# A nanobody against a flavin reductase like domain

Our starting design was a 126-residue nanobody that sat with all three CDR loops against a flavin reductase like domain-containing protein from Actinomycetes. Nothing here was measured: the structures and the effects on binding were all computed.

The target: MDISDWPPLGVTAFTEAMAGHAASVAVITTRTPDGKACGLLVSTLCSYSVDPPSVLFAVGRSARSYPALTGCAAFGVHLLDRGHRELADIFAGRVDDKFAAVAWRWHGPVPRLDGVPQFLTCRTRRVVPDGDHAVMIGGVVALETDDDTGPVRDDPLIYYRRRLGSWETVFGDSRSGALTD

The starting nanobody: QVQLQESGGGLVQAGGSLRLSCAASGGTFSDYYMAWFRQAPGKAREFAAGISSTGAATDYEDSVKGRFTISRDNAKNTMYLQMNSLKPEDTAVYYCAAGGLRLFNYDYSEDDYEYWGKGTQVTVSS

Numbering runs sequentially along each chain, without an antibody scheme. In CDR1, the backbone of S30 hydrogen-bonded to target R85, while D31 and Y32 met target R163. Binder Y33, S52 and T54 all hydrogen-bonded to D89 on a target helix, where binder A56 rested against target E86 and I90. Binder D59 and framework K65 formed salt bridges with target loop residues R94 and D96, respectively. In CDR3, L101 and L103 lay against Y159 on a target strand, R102 against target R162, and Y108 against target R94.

## The CDR3 leucines and the surrounding loops

In round 1, with D31S+L101F, the binder was predicted to bind less tightly than the starting design, our initial reference. Binder D31 had rested on target R163, and L101 had fitted against target Y159 and L164 while its backbone bonded to Y159 and R162. The variant could not be placed reliably, so we could not tell which substitution was responsible. Both were dropped.

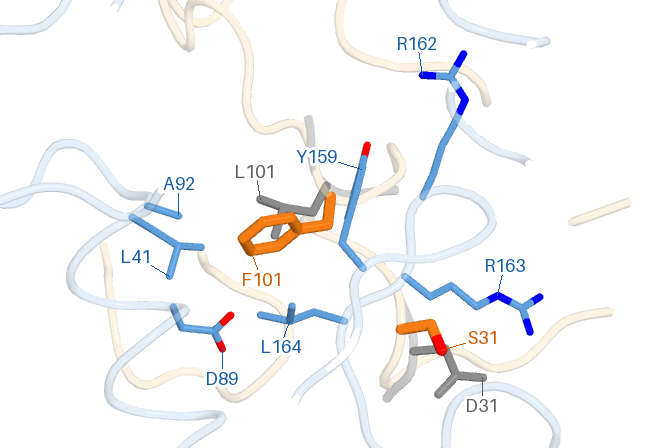
L101F and D31S are shown with target Y159, R162, R163 and L164, with old side chains in gray, new ones in orange and target residues in blue. These views use one predicted model apiece and draw its polar contacts as dashes; the text counts only contacts that most of the models share.

In round 2, variant L103S behaved in the model as a severely compromised binder. The leucine had leaned on target S43 and Y159, and with serine no dependable pose emerged. A small polar side chain plausibly left that aromatic ring poorly covered. We kept the leucine.

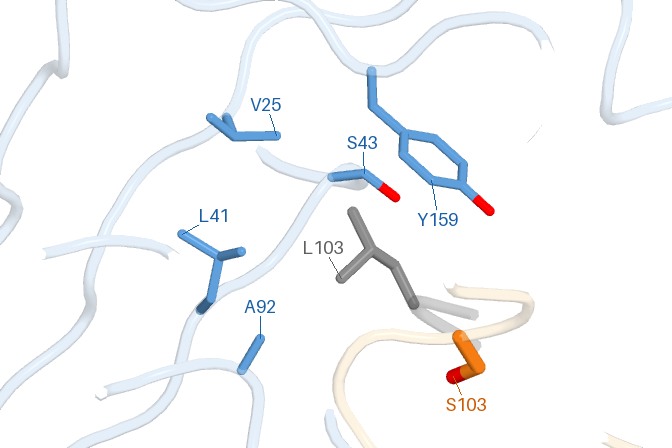
L103S is shown with target L41, S43 and Y159.

Round 3 brought S53A+F104Y, which was predicted to leave the nanobody a far better binder than the reference. Binder S53 had hydrogen-bonded to target R85, whereas alanine only grazed R85 and D89. At binder position 104, either ring merely brushed target H133. These contacts did not explain the gain, and neither substitution was tested alone. The pair went forward as the new reference.

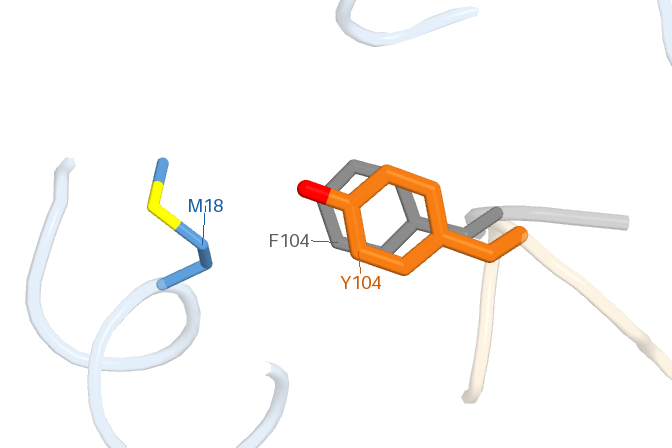
F104Y is shown with target M18.

In round 4, L103Y was flagged for a large predicted loss of affinity. In the reference, the leucine nestled among target L41, S43 and Y159, but the tyrosine variant had no trustworthy placement. Given the serine result, the site seemed to need a particular size and shape, which a long, rigid ring may have exceeded. The reference stood.

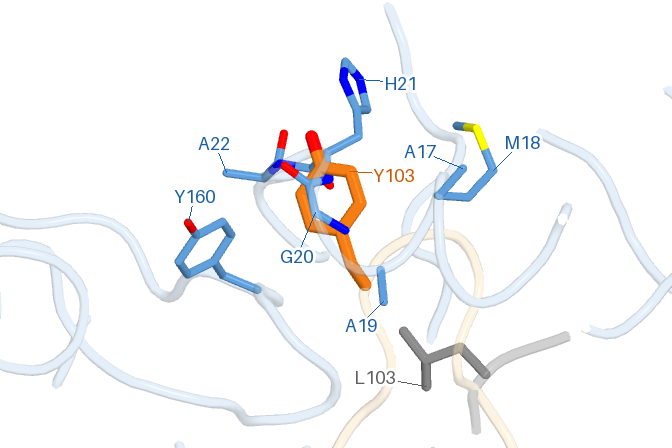
L103Y, with the variant laid onto the earlier design's pose, is shown with target A17 through A22 and Y160.

## Around the target's helix, loop and strands

In round 5, the A57P substitution sharply compromised computed affinity. Binder A57 had made only glancing contact with target D89, I90 and V95, and the proline variant gave no reliable pose. Proline restricts the backbone and removes its amide hydrogen, so it may have distorted CDR2. We set it aside.

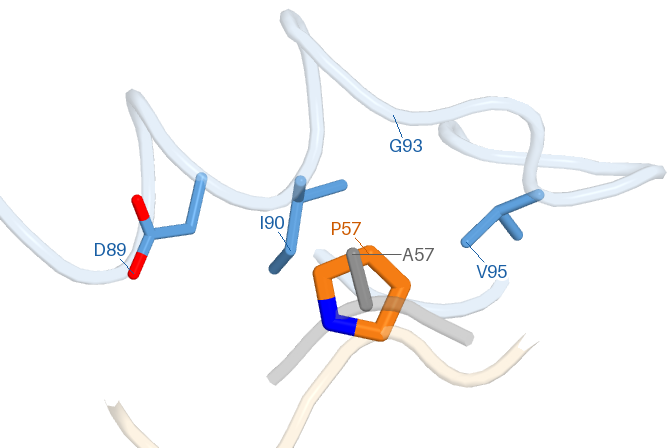
A57P is shown with target D89, I90, G93 and V95.

In round 6, the Y108Q variant was predicted to bind about as well as the reference. The tyrosine had lain against target R94, which glutamine scarcely reached, while binder D31 gained a salt bridge to target R85. Perhaps these changes offset each other, or perhaps neither mattered much. We stayed with tyrosine.

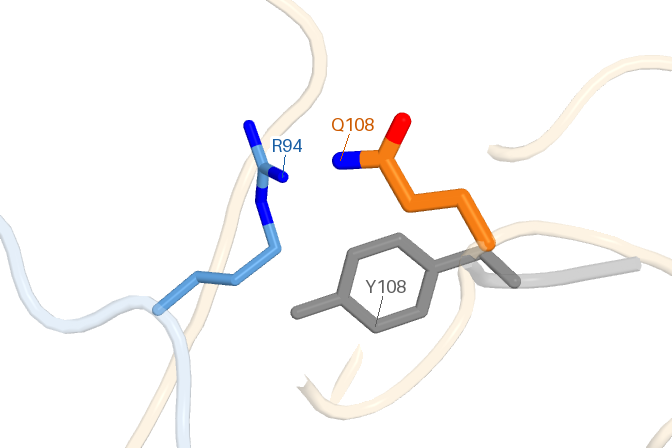
Y108Q is shown with target R94.

In round 7, with L103D, the modelled binder appeared to bind far less tightly. Where leucine had fitted against target L41, S43 and Y159, aspartate only skimmed the latter two. The pose shifted, and binder Y33, L101 and R102 lost their packing against target D89, Y159 and R162, respectively. A carboxylate is costly to withdraw from water, which probably made it a poor match for this largely nonpolar patch. Leucine remained.

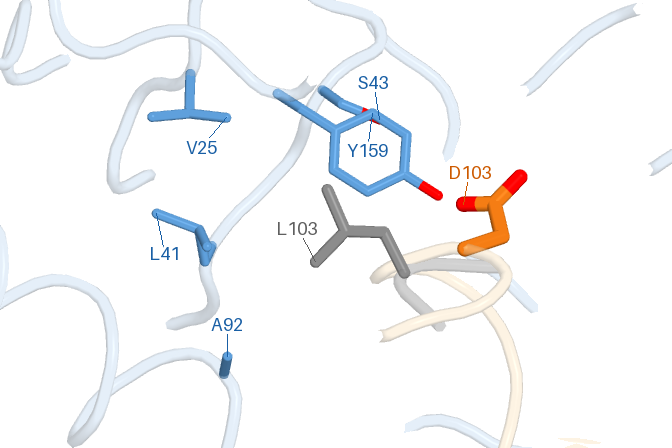
L103D is shown with target L41, S43 and Y159.

In round 8, variant L101W behaved in the prediction as a much weaker binder. Tryptophan preserved leucine's backbone hydrogen bonds and its contacts with target A92, Y159 and L164, and also reached target L41, A88 and D89. But binder Y33, R102 and L103 lost their packing against target D89, R162 and L41, respectively. The big ring apparently won its contacts at its neighbours' expense, and we discarded it.

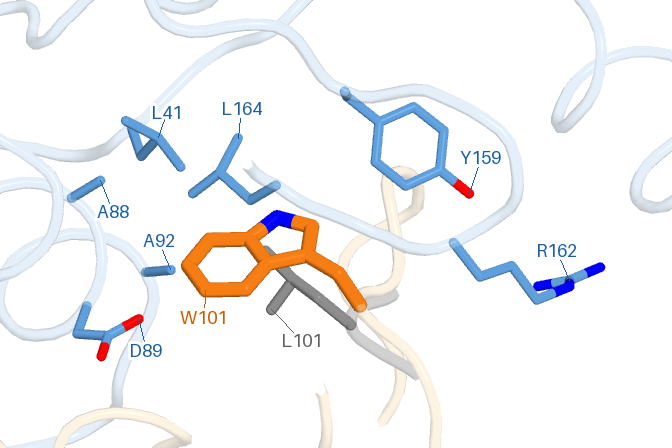
L101W is shown with target L41, A88, D89, A92, Y159 and L164.

Round 9 paired A57K+Y106N, which was predicted to leave a far poorer binder than the reference. Lysine retained only a light touch on target D89, losing alanine's on I90 and V95. Binder Y106 had rested on target G93 and R94, whereas asparagine hydrogen-bonded to the backbone of target A63, with the nanobody in a different pose. We could not assign that rearrangement to either substitution, and kept neither.

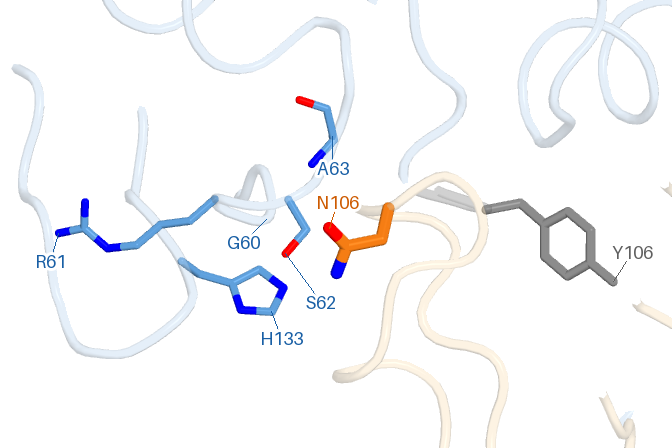
Y106N, with the old binder laid onto the new pose, is shown with target G60 through A63 and H133.

## CDR2 along the helix

In round 10, A53H+T58V drew a flag for a large computed drop in affinity. Binder A53 had been in slight contact with target R85 and D89, and T58 with target V95. No convincing pose was found for the variant. Histidine may have crowded the helix, although the pairing left that unproven. The reference was unchanged.

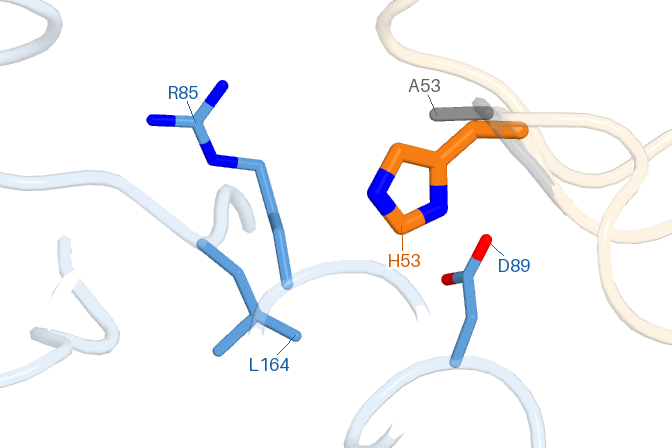
A53H is shown with target R85, D89 and L164.

In round 11, the T54Q substitution greatly reduced predicted affinity. Threonine had sat against target R85, E86 and D89, bonding to D89 through both backbone and side chain. Glutamine kept the backbone bond but lost the side-chain bond and the E86 contact, and binder Y33 no longer packed against D89. A new salt bridge from binder D31 to target R85 did not compensate. Threonine's short reach seemed to place its hydroxyl well for the carboxylate, and it stayed.

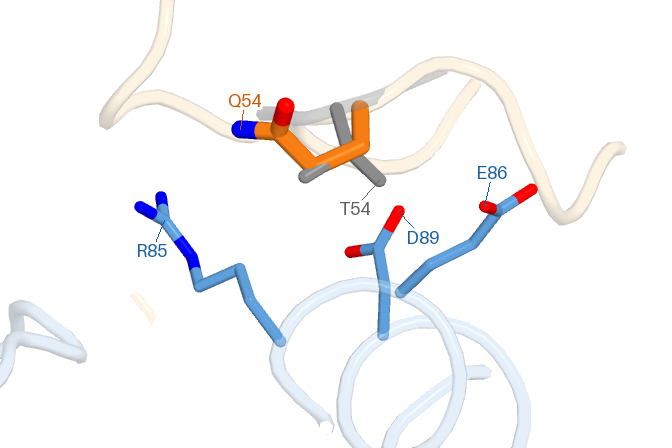
T54Q is shown with target R85, E86 and D89.

In round 12, the T58I variant was expected to bind about as well as the reference. Threonine and isoleucine both just brushed target V95, suggesting a peripheral position where the hydroxyl mattered little. The substitution was not carried forward.

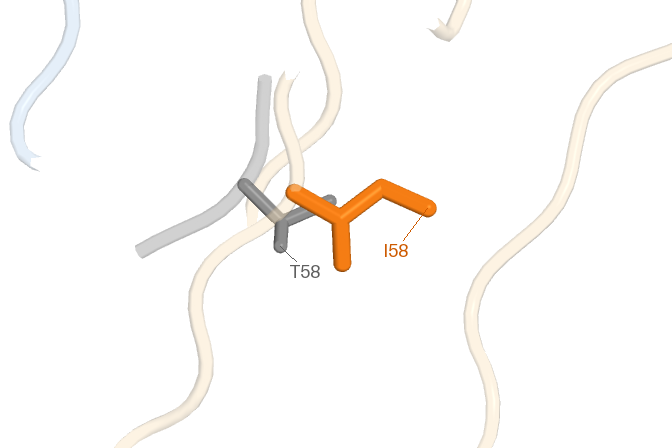
T58I is shown with no target residue close enough to be drawn.

In round 13, with A56Y, the binder was predicted to hold the target far less tightly. Alanine's methyl group had tucked against target E86 and I90, and the tyrosine variant could not be positioned with confidence. There was probably too little room for a ring so close to the helix. We retained alanine.

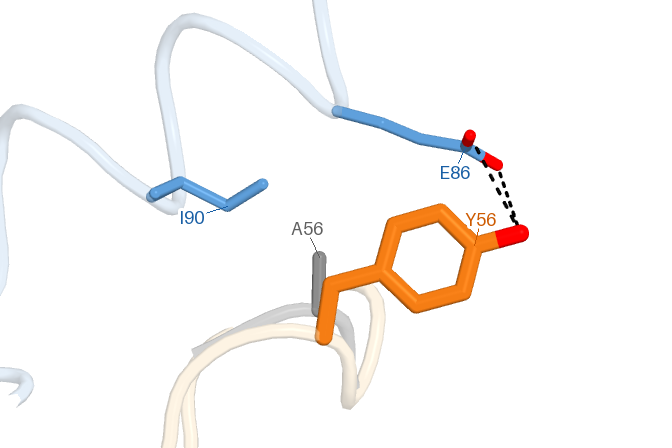
A56Y is shown with target E86 and I90.

## Near the target's R94, R162 and D89

In round 14, variant Y106D behaved in the model as an improved binder. Tyrosine had lain against target G93 and R94. Aspartate kept the R94 contact and added a backbone hydrogen bond to it. A negative charge near that arginine may also have helped, though no salt bridge was seen. Y106D joined S53A+F104Y in the new reference.

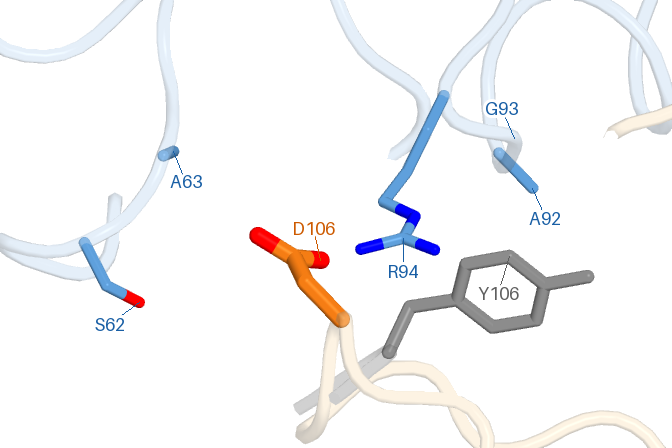
Y106D is shown with target A92, G93 and R94.

In round 15, G100N was predicted to leave a far poorer binder than that reference. Asparagine pressed against target R162, which glycine had hardly touched. Binder Y33 gained a bond to the backbone of target D89, and L103 gained packing against target S43. However, binder L101 lost its backbone bond to R162, R102 lost its packing there, and D106 lost its backbone bond to target R94. Glycine's small size or flexibility probably let CDR3 settle properly, and we kept it.

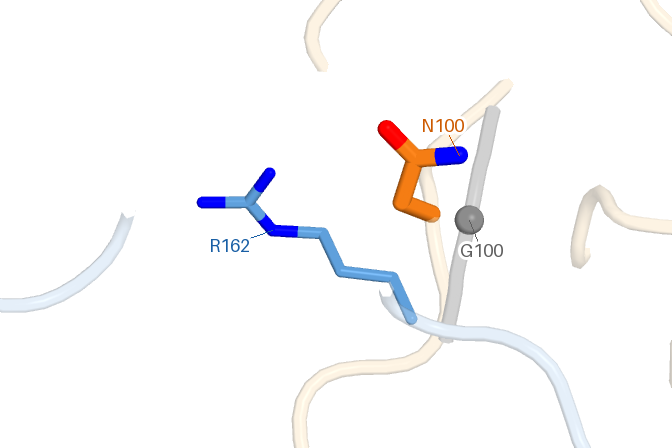
G100N is shown with target R162.

In round 16, S52A was flagged for a predicted gain in affinity. Serine had both touched and hydrogen-bonded to target D89, and alanine kept the contact without the bond. With binder Y33 and T54 still bonding to that carboxylate, the serine hydroxyl may not have repaid the cost of leaving water, though the contacts alone did not establish this. S52A was adopted.

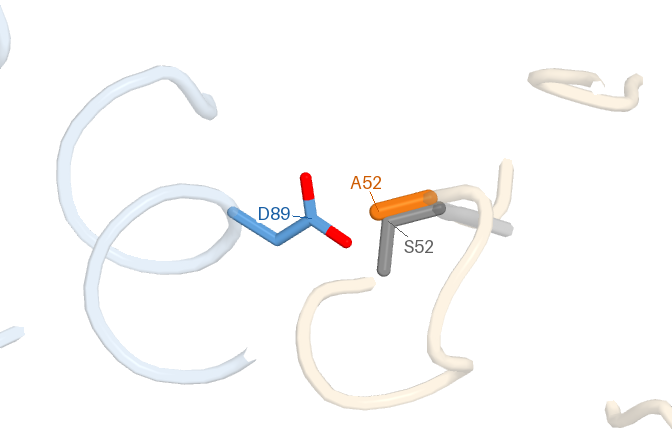
S52A is shown with target D89.

## The whole interface

The best design carried S52A+S53A+F104Y+Y106D and was predicted to bind far better than the start. In its confidently modelled interface, binder D31 formed a salt bridge with target R163, and the backbone bond to target R94 came from binder N105.

Its sequence: QVQLQESGGGLVQAGGSLRLSCAASGGTFSDYYMAWFRQAPGKAREFAAGIAATGAATDYEDSVKGRFTISRDNAKNTMYLQMNSLKPEDTAVYYCAAGGLRLYNDDYSEDDYEYWGKGTQVTVSS

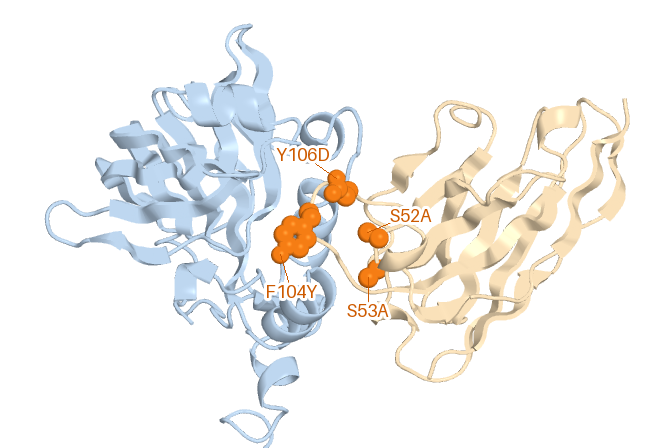
The final complex is shown with the target in pale blue, the binder in pale orange and side chains that differ from the start as orange spheres.

So what did this target want? On its strands around Y159, the predictions favored medium-sized nonpolar side chains, namely leucines at binder positions 101 and 103, with glycine at 100. Along its helix, they favored designs keeping binder Y33 and T54 as hydrogen-bond donors to target D89, with alanines at 52, 56 and 57. Alanine at 53 and tyrosine at 104 were supported only as a pair. Beside target R94, they preferred aspartate to tyrosine at binder position 106, while 108 tolerated glutamine and, at the periphery, 58 tolerated isoleucine.

The predictions argued against large rings at binder positions 56, 101 and 103, serine or aspartate at 103, glutamine at 54 and proline at 57. They also disfavored gaining new contacts at the cost of those the neighbouring residues already made.